The target is a MIP18 family-like domain-containing protein from Balneolaceae.

Target sequence: MDSTPIDRRTIVRQLRDVIDPELGVNIVDLGLVYNILIGDDKVVLEYTVTTPGCPMRRYLQQEIEKALESIEEIDNYEAKIVWEPEWNVDMIKDDVEFFAHPPPQQRV

Starting nanobody, numbered sequentially along its chain: QLQLVESGGGLVQAGGSMRLSCAASGSVVIKMRGWHRQAPGKQRELVAAIRSTSTYYDDSVKGRFTISRDNTKNTVYLQMNSLKVEDTAVYYCARIRVRTLRPDYWGQGTQVTVSS

A model of the two together, with the target as the first chain:
Amino acid sequence: MDSTPIDRRTIVRQLRDVIDPELGVNIVDLGLVYNILIGDDKVVLEYTVTTPGCPMRRYLQQEIEKALESIEEIDNYEAKIVWEPEWNVDMIKDDVEFFAHPPPQQRV
Amino acid sequence: QLQLVESGGGLVQAGGSMRLSCAASGSVVIKMRGWHRQAPGKQRELVAAIRSTSTYYDDSVKGRFTISRDNTKNTVYLQMNSLKVEDTAVYYCARIRVRTLRPDYWGQGTQVTVSS
Repeated sequence: MDSTPIDRRTIVRQLRDVIDPELGVNIVDLGLVYNILIGDDKVVLEYTVTTPGCPMRRYLQQEIEKALESIEEIDNYEAKIVWEPEWNVDMIKDDVEFFAHPPPQQRV
Repeated sequence: QLQLVESGGGLVQAGGSMRLSCAASGSVVIKMRGWHRQAPGKQRELVAAIRSTSTYYDDSVKGRFTISRDNTKNTVYLQMNSLKVEDTAVYYCARIRVRTLRPDYWGQGTQVTVSS
């Protein structure tokens, strides 16, 4: 009985190398990875972006595909952007450190 | 469902050129595809393979054949130049499993005939 099914942890580890260019934090810790669906024939990654109109969407898609391409246990994959639920800052993992200094104070 | 569809085969004179195409259905990215060929009375043999930007060629076709991929069309190509009569075969596109290097999904094949 081969062929060990791909370990979800292997996929997550590789996705931590994918950095959101707007926030400088990996997409796993930002809570941008919604689902990893491991099937017999393919792996489907469902992910989102922090800003729906982000011009860096294509860049992020390409970086995700590079990460999935590098995982030798995956033969086929699909990276799907999804919009529900809408991402918000409460989805960021608790132990994420953003910057050594606080961000500039913002006026409303 | 995954489907691989070859096209571009036919009859060509020795020394000529031909380009084969292998389109995959849907939005699924197939990490490794290869072109295999089967001449009459012989086993299928790997001719060329591509994974990301890395390519592999059988010694018999190096310098004459070029494999490439177009990600926007989910298609892999085989450009065959300086064709020889011994290149005559049915050419198959296949998904190659990355870990085992074994093909496990095949197209229907396209005939390439090189006349002298």

All structures and outcomes here are computed predictions rather than measurements, and real binding may differ.

## Design 1: V29A, Y105V

In the binder, Val29 of CDR1 packs against target Tyr77 and pairs with it through backbone hydrogen bonding, while Tyr105 of CDR3 grazes target Asp41. Is complex formation favoured or disfavoured by V29A with Y105V?

Prediction: Disfavoured, and the starting nanobody remains the current lead. No reliable bound arrangement emerges. Alanine may be too small to cover Tyr77, but either edit could be responsible.

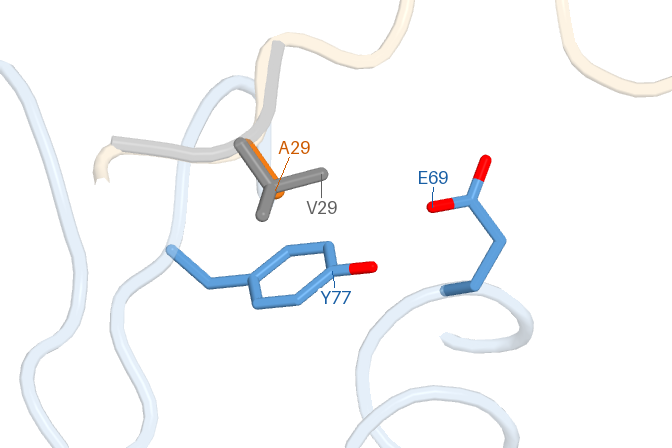
V29A beside target Glu69 and Tyr77, with the old side chain gray, the new one orange and target residues blue. Here and below, any dashes link polar atoms that lie close in one sampled model; the text counts only contacts that most of the models share.

## Design 2: K31A

Binder Lys31, in CDR1, hydrogen-bonds to the backbone of target Glu69, Ile71 and Ile74, lies against Glu69, Ile74, Asp75 and Tyr77, and pairs its own backbone with Asp75. Would K31A tighten or loosen the grip on the target?

Prediction: Tighten it greatly, making this the current lead. Ala31 keeps only the pairing and packing with Asp75. Binder Arg51 and Ser52 gain hydrogen bonds to target Glu69, and binder Asn71 to target Glu65, while binder Arg95 stops packing against target Asn76. Removing the long side chain may let the CDR2 side settle against the target's helix.

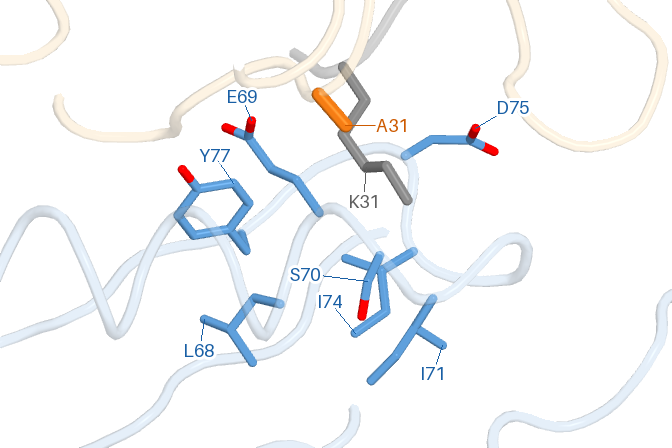
K31A among target Glu69, Ile71, Ile74, Asp75 and Tyr77.

## Design 3: I30L, R51M, I96N, R99Q

Binder Ile30 (CDR1) brushes target Asp75 and Asn76, and binder Ile96 (CDR3) brushes Asp75. Binder Arg51 (CDR2) hydrogen-bonds to the backbone of target Glu69, and Arg99 (CDR3) to target Thr4. Is the variant with I30L, R51M, I96N and R99Q a stronger binder?

Prediction: No, it is far weaker, with no dependable placement on the target. Losing two positive charges near an acidic surface is a plausible cause, though no edit is tested alone.

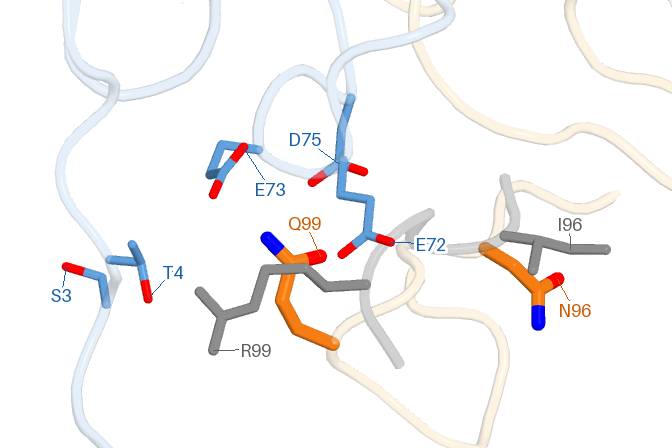
R99Q and I96N laid onto the earlier pose, near target Thr4, Glu72 and Asp75.

## Design 4: V98K

Binder Val98, in CDR3, rests against target Glu72, and its backbone hydrogen-bonds to target Asp75. Is complex formation favoured or disfavoured by V98K?

Prediction: Neither; formation is about the same, and the edit is not kept. Lys98 preserves those contacts and reaches the backbone of target Glu69, Ile71 and Ile74, as binder Lys31 does in the starting nanobody. Salt bridges form elsewhere, but binder Arg51 and Ser52 lose their bonds to Glu69, so gains and losses may cancel.

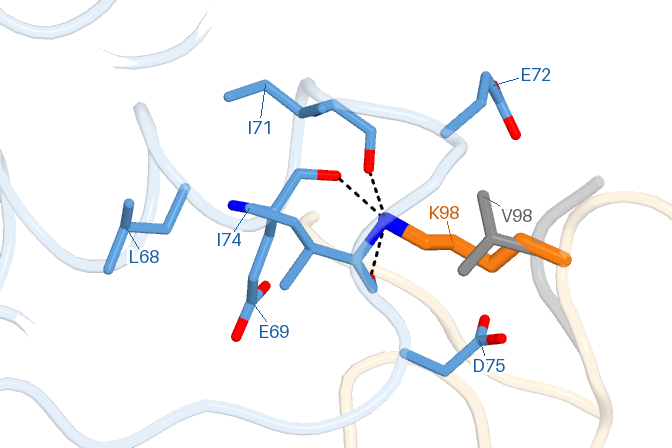
V98K beside target Glu69, Ile71, Glu72, Ile74 and Asp75.

## Design 5: V29I

Binder Val29 still packs against Tyr77, in a target strand, and pairs with its backbone. Would V29I tighten or loosen the grip?

Prediction: Tighten it, and the edit joins the current lead. Ile29 makes the same contacts, so these alone do not explain the gain. Its extra carbon may cover the aromatic ring better, while its branched shape still suits strand pairing.

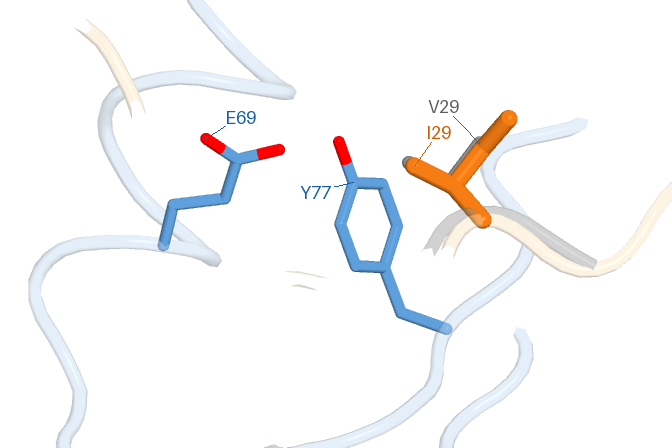
V29I beside target Glu69 and Tyr77.

## Design 6: S27T, R95Y, I96L, R99Y

Binder Ser27 (CDR1) hydrogen-bonds to target Glu78. In CDR3, Arg95 forms a salt bridge with target Asp41 and a hydrogen bond with Asn76, Ile96 skims target Asp75, and Arg99 lies against target Glu72 and Glu73. Do S27T, R95Y, I96L and R99Y make a stronger binder?

Prediction: No, a much weaker one that finds no convincing position. Tyrosine cannot replace arginine's attraction to acidic residues, which may matter, but the four edits cannot be separated.

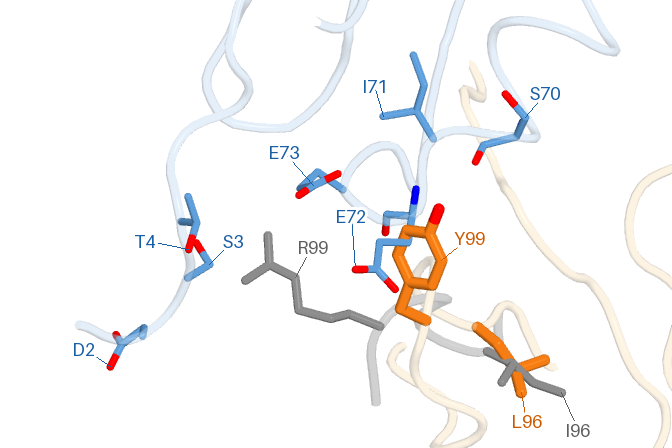
R99Y and I96L laid onto the earlier pose, near target Ser3, Glu72 and Glu73.

## Design 7: R97N

Binder Arg97, in CDR3, packs against target Asp75 and forms a salt bridge with it. Is complex formation favoured or disfavoured by R97N?

Prediction: Strongly disfavoured, so the current lead stands. The complex can no longer be modelled with confidence. Asparagine is short and neutral, which suggests that this particular lead depends on arginine's reach and charge at Asp75.

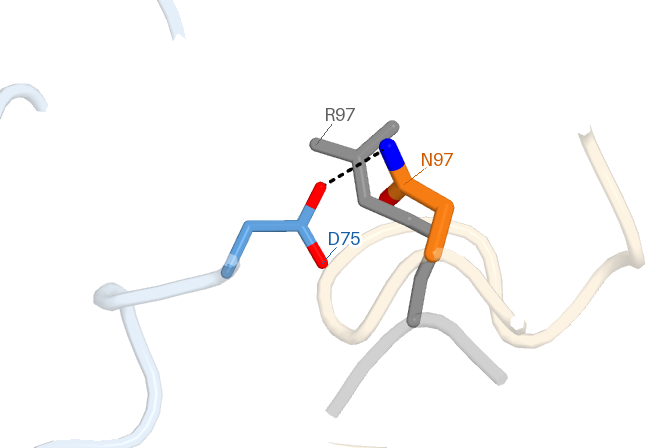
R97N beside target Asp75.

## Design 8: V28T, L101G

Binder Val28 (CDR1) sits against target Asn76, while Leu101 (CDR3) has no lasting contact with the target. Would V28T with L101G tighten or loosen the grip?

Prediction: Tighten it, and both edits enter the current lead. Thr28 still meets Asn76 and adds packing and a hydrogen bond with target Lys42. A hydroxyl on a valine-shaped side chain plausibly suits this polar patch. Gly101 makes no steady contact, but could contribute through loop shape.

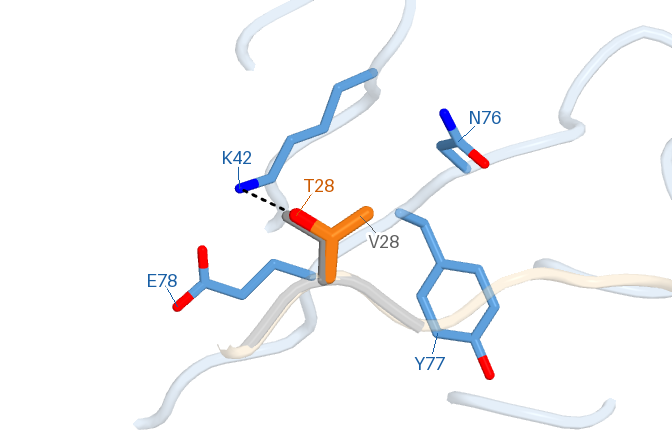
V28T among target Lys42, Asn76, Tyr77 and Glu78.

## Design 9: I30P, R95F, R97K, R99G

Binder Ile30 lightly touches target Asp75 and Asn76. Among the binder's arginines, Arg95 bonds to target Asp41 and Asn76, Arg97 bridges to Asp75, and Arg99 leans on Glu72. Is the variant with I30P, R95F, R97K and R99G a stronger binder?

Prediction: No, it is far weaker, and its position is uncertain. Proline could distort the paired CDR1 backbone, and CDR3 loses positive charge; either or both may be responsible.

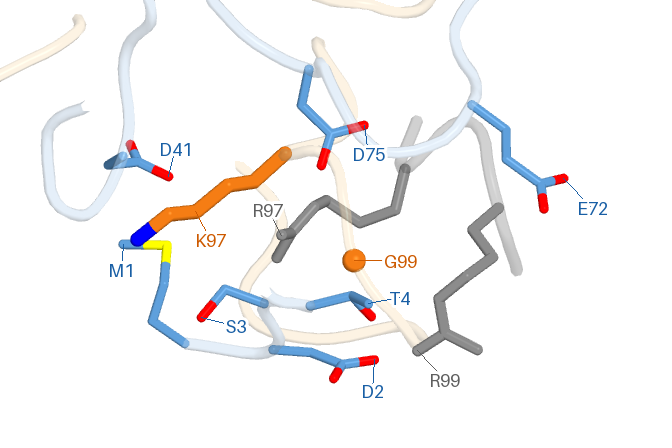
R99G and R97K laid onto the earlier pose, near target Asp41, Glu72 and Asp75.

## Design 10: A31K, M32E, R97N, V98H

Binder Ala31 packs and pairs with target Asp75, while its neighbour Met32 has no steady target contact. Binder Arg97 forms a salt bridge with Asp75, and Val98 meets target Glu72 and Asp75. Is complex formation favoured or disfavoured by A31K, M32E, R97N and V98H together?

Prediction: Favoured, and all four pass into the current lead. The binder shifts, and Lys31 again bonds to the backbone of target Glu69, Ile71 and Ile74. Binder Glu32 and Asn97 make no lasting contact, and His98 only grazes Glu72 and Asp75. Binder Arg51 leaves target Glu69 to bond with both the backbone and side chain of Glu72, Ile29 gains packing with target Glu65, and Ser27 loses its hydrogen bond to target Glu78.

This set reverses the helpful K31A and includes R97N, which is damaging alone. The shifted arrangement may accommodate lysine better and rely less on Arg97, though no single edit can be credited.

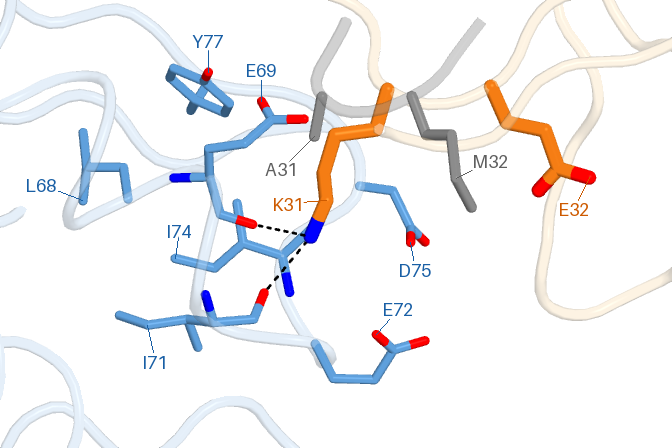
A31K and M32E near target Glu69, Ile71, Glu72, Ile74 and Asp75.

## Design 11: I30E

Binder Ile30 makes only glancing contact with target Asp75 and Asn76. Would I30E tighten or loosen the grip?

Prediction: Loosen it greatly. The binder docks differently, and Glu30 has no consistent target partner. Repulsion from Asp75 could be the cause, or isoleucine may help hold CDR1 in shape.

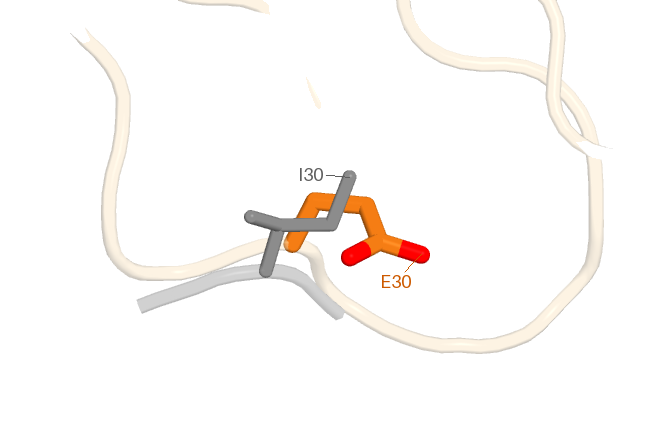
I30E with the old binder laid onto the new pose and no target residue close enough to draw.

## Design 12: R99H

In the current lead, binder Arg99 just reaches target Ser3. Is the R99H variant a stronger binder?

Prediction: No, it is much weaker. His99 packs against target Asp2. Binder Ser27 and His98 gain hydrogen bonds to target Glu78 and Glu72 respectively, while binder Ile29 loses packing with target Glu65, and Arg95 with target Asn76. Histidine is mostly neutral, so longer-range attraction to the acidic target may be reduced.

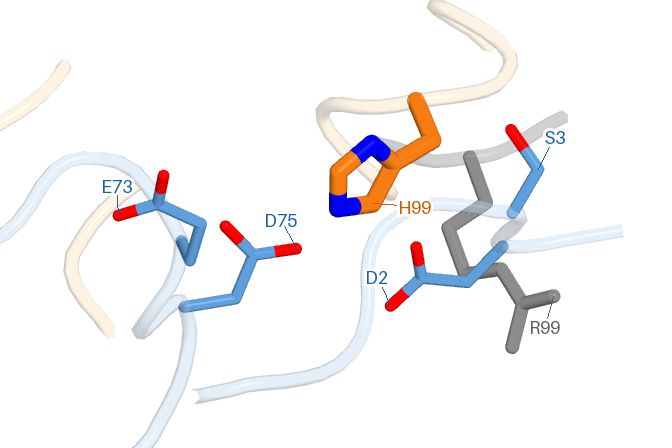
R99H near target Asp2, Ser3, Glu73 and Asp75.

## Design 13: R99K

Binder Arg99 remains in place, in marginal contact with target Ser3. Is complex formation favoured or disfavoured by R99K?

Prediction: Neither; formation is essentially unaffected, and the current lead keeps arginine. Lys99 only brushes target Met1 and Ser3. Set beside R99H, this suggests that a long, positive side chain matters more here than any specific contact.

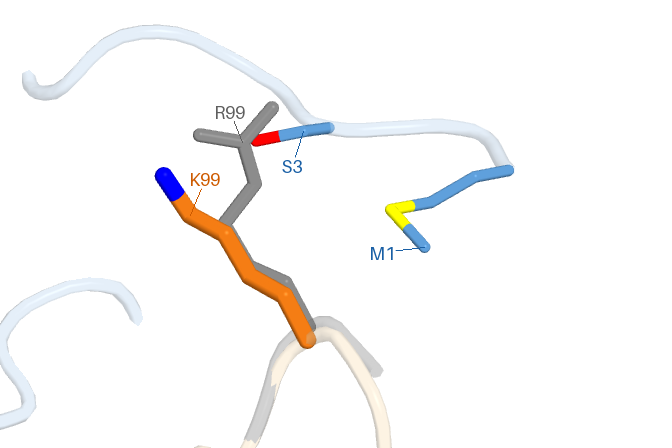
R99K near target Met1 and Ser3.

## Design 14: T28V, I29T, S52G, H98V

Binder Thr28 engages target Lys42 and Asn76, while Ile29 packs against target Glu65 and Tyr77 and pairs with the latter. Binder Ser52 (CDR2) hydrogen-bonds to target Glu69, and His98 skims target Glu72 and Asp75. Would T28V, I29T, S52G and H98V tighten or loosen the grip?

Prediction: Loosen it sharply, leaving no trustworthy bound structure. The set removes hydroxyls at binder positions 28 and 52 and hydrophobic bulk at 29, and these losses may add up.

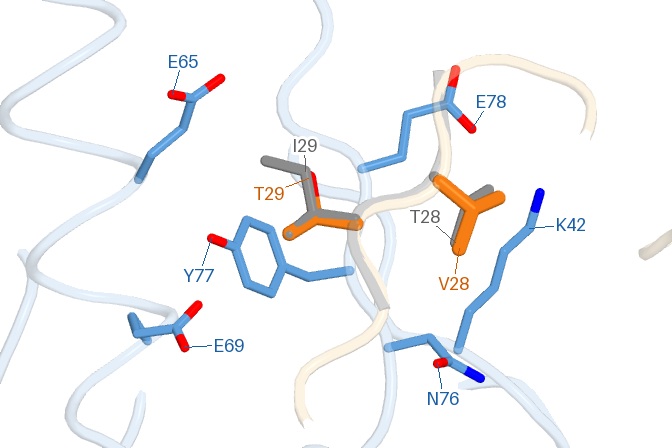
I29T and T28V near target Lys42, Glu65, Asn76 and Tyr77.

## Design 15: S52F, R99N

Binder Ser52 hydrogen-bonds to Glu69 on the target's helix, and binder Arg99 grazes target Ser3. Is the variant with S52F and R99N a stronger binder?

Prediction: No, it is far weaker and has no clear docking position. Phenylalanine cannot make serine's side-chain hydrogen bond and may crowd the helix, while asparagine removes a positive charge. Either could explain the result.

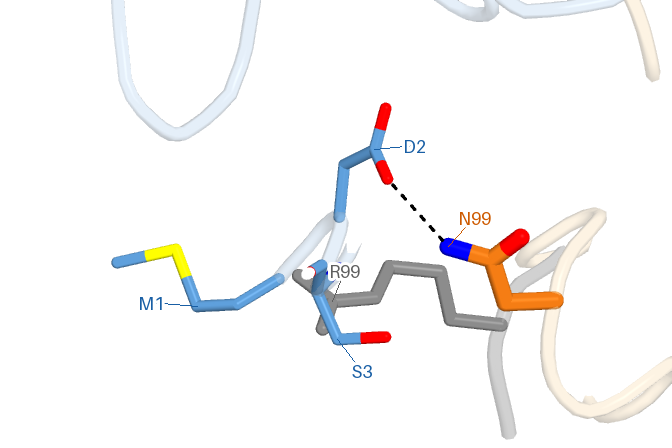
R99N near target Met1, Asp2 and Ser3.

## Design 16: R95H, R99N

Binder Arg95 forms a salt bridge with target Asp41 and rests against Asn76, while binder Arg99 lightly touches target Ser3. Is complex formation favoured or disfavoured by R95H with R99N?

Prediction: Strongly disfavoured, with no well-defined complex. Losing the salt bridge and CDR3's positive charge is a likely reason, though each edit's share is unknown.

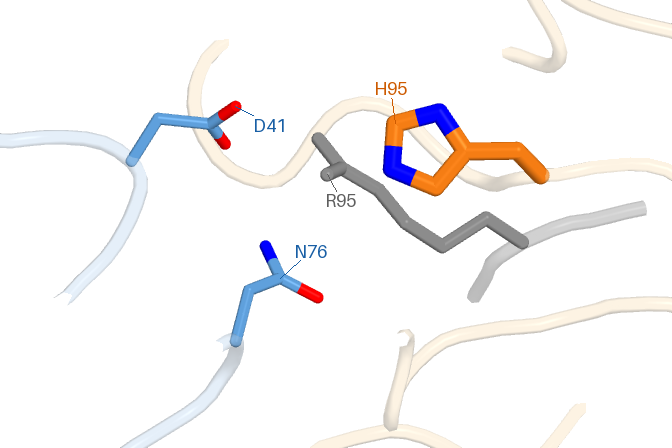
R95H beside target Asp41 and Asn76.

## What does this target want from a binder?

Design 10 is the best overall and is predicted to bind far better than the starting nanobody. It carries V28T, V29I, M32E, R97N, V98H and L101G, with Lys31 restored.

Final sequence: QLQLVESGGGLVQAGGSMRLSCAASGSTIIKERGWHRQAPGKQRELVAAIRSTSTYYDDSVKGRFTISRDNTKNTVYLQMNSLKVEDTAVYYCARINHRTGRPDYWGQGTQVTVSS

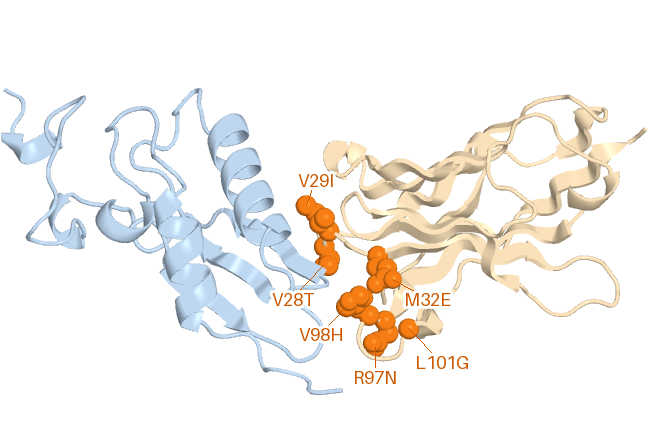
The final complex, with the target pale blue, the binder pale orange and side chains that differ from the start as orange spheres.

The predictions favour a CDR1 whose backbone pairs with target Tyr77 and Asp75 through binder positions 29 and 31. They prefer hydrophobic isoleucine at 29, against Tyr77, and probably a small polar residue such as threonine at 28, beside target Lys42. Position 31 depends on context: alanine does much better in the starting background, while lysine bonds to the target's backbone in the final, shifted arrangement.

Around this core, the favoured design meets acidic residues with positive or polar side chains: binder Arg51 with target Glu72 and Asp75, binder Ser52 and framework Arg69 with target Glu69, and binder Arg95 with target Asp41. Binder position 99 does best with arginine or lysine despite its slight contact.

The predictions argue against glutamate at binder position 30 and histidine at 99, and against removing Arg97 on its own while it bridges to Asp75. Every design that shrinks residue 29 or replaces Arg51, Ser52 or Arg95 also fares worse, although those edits appear only alongside others.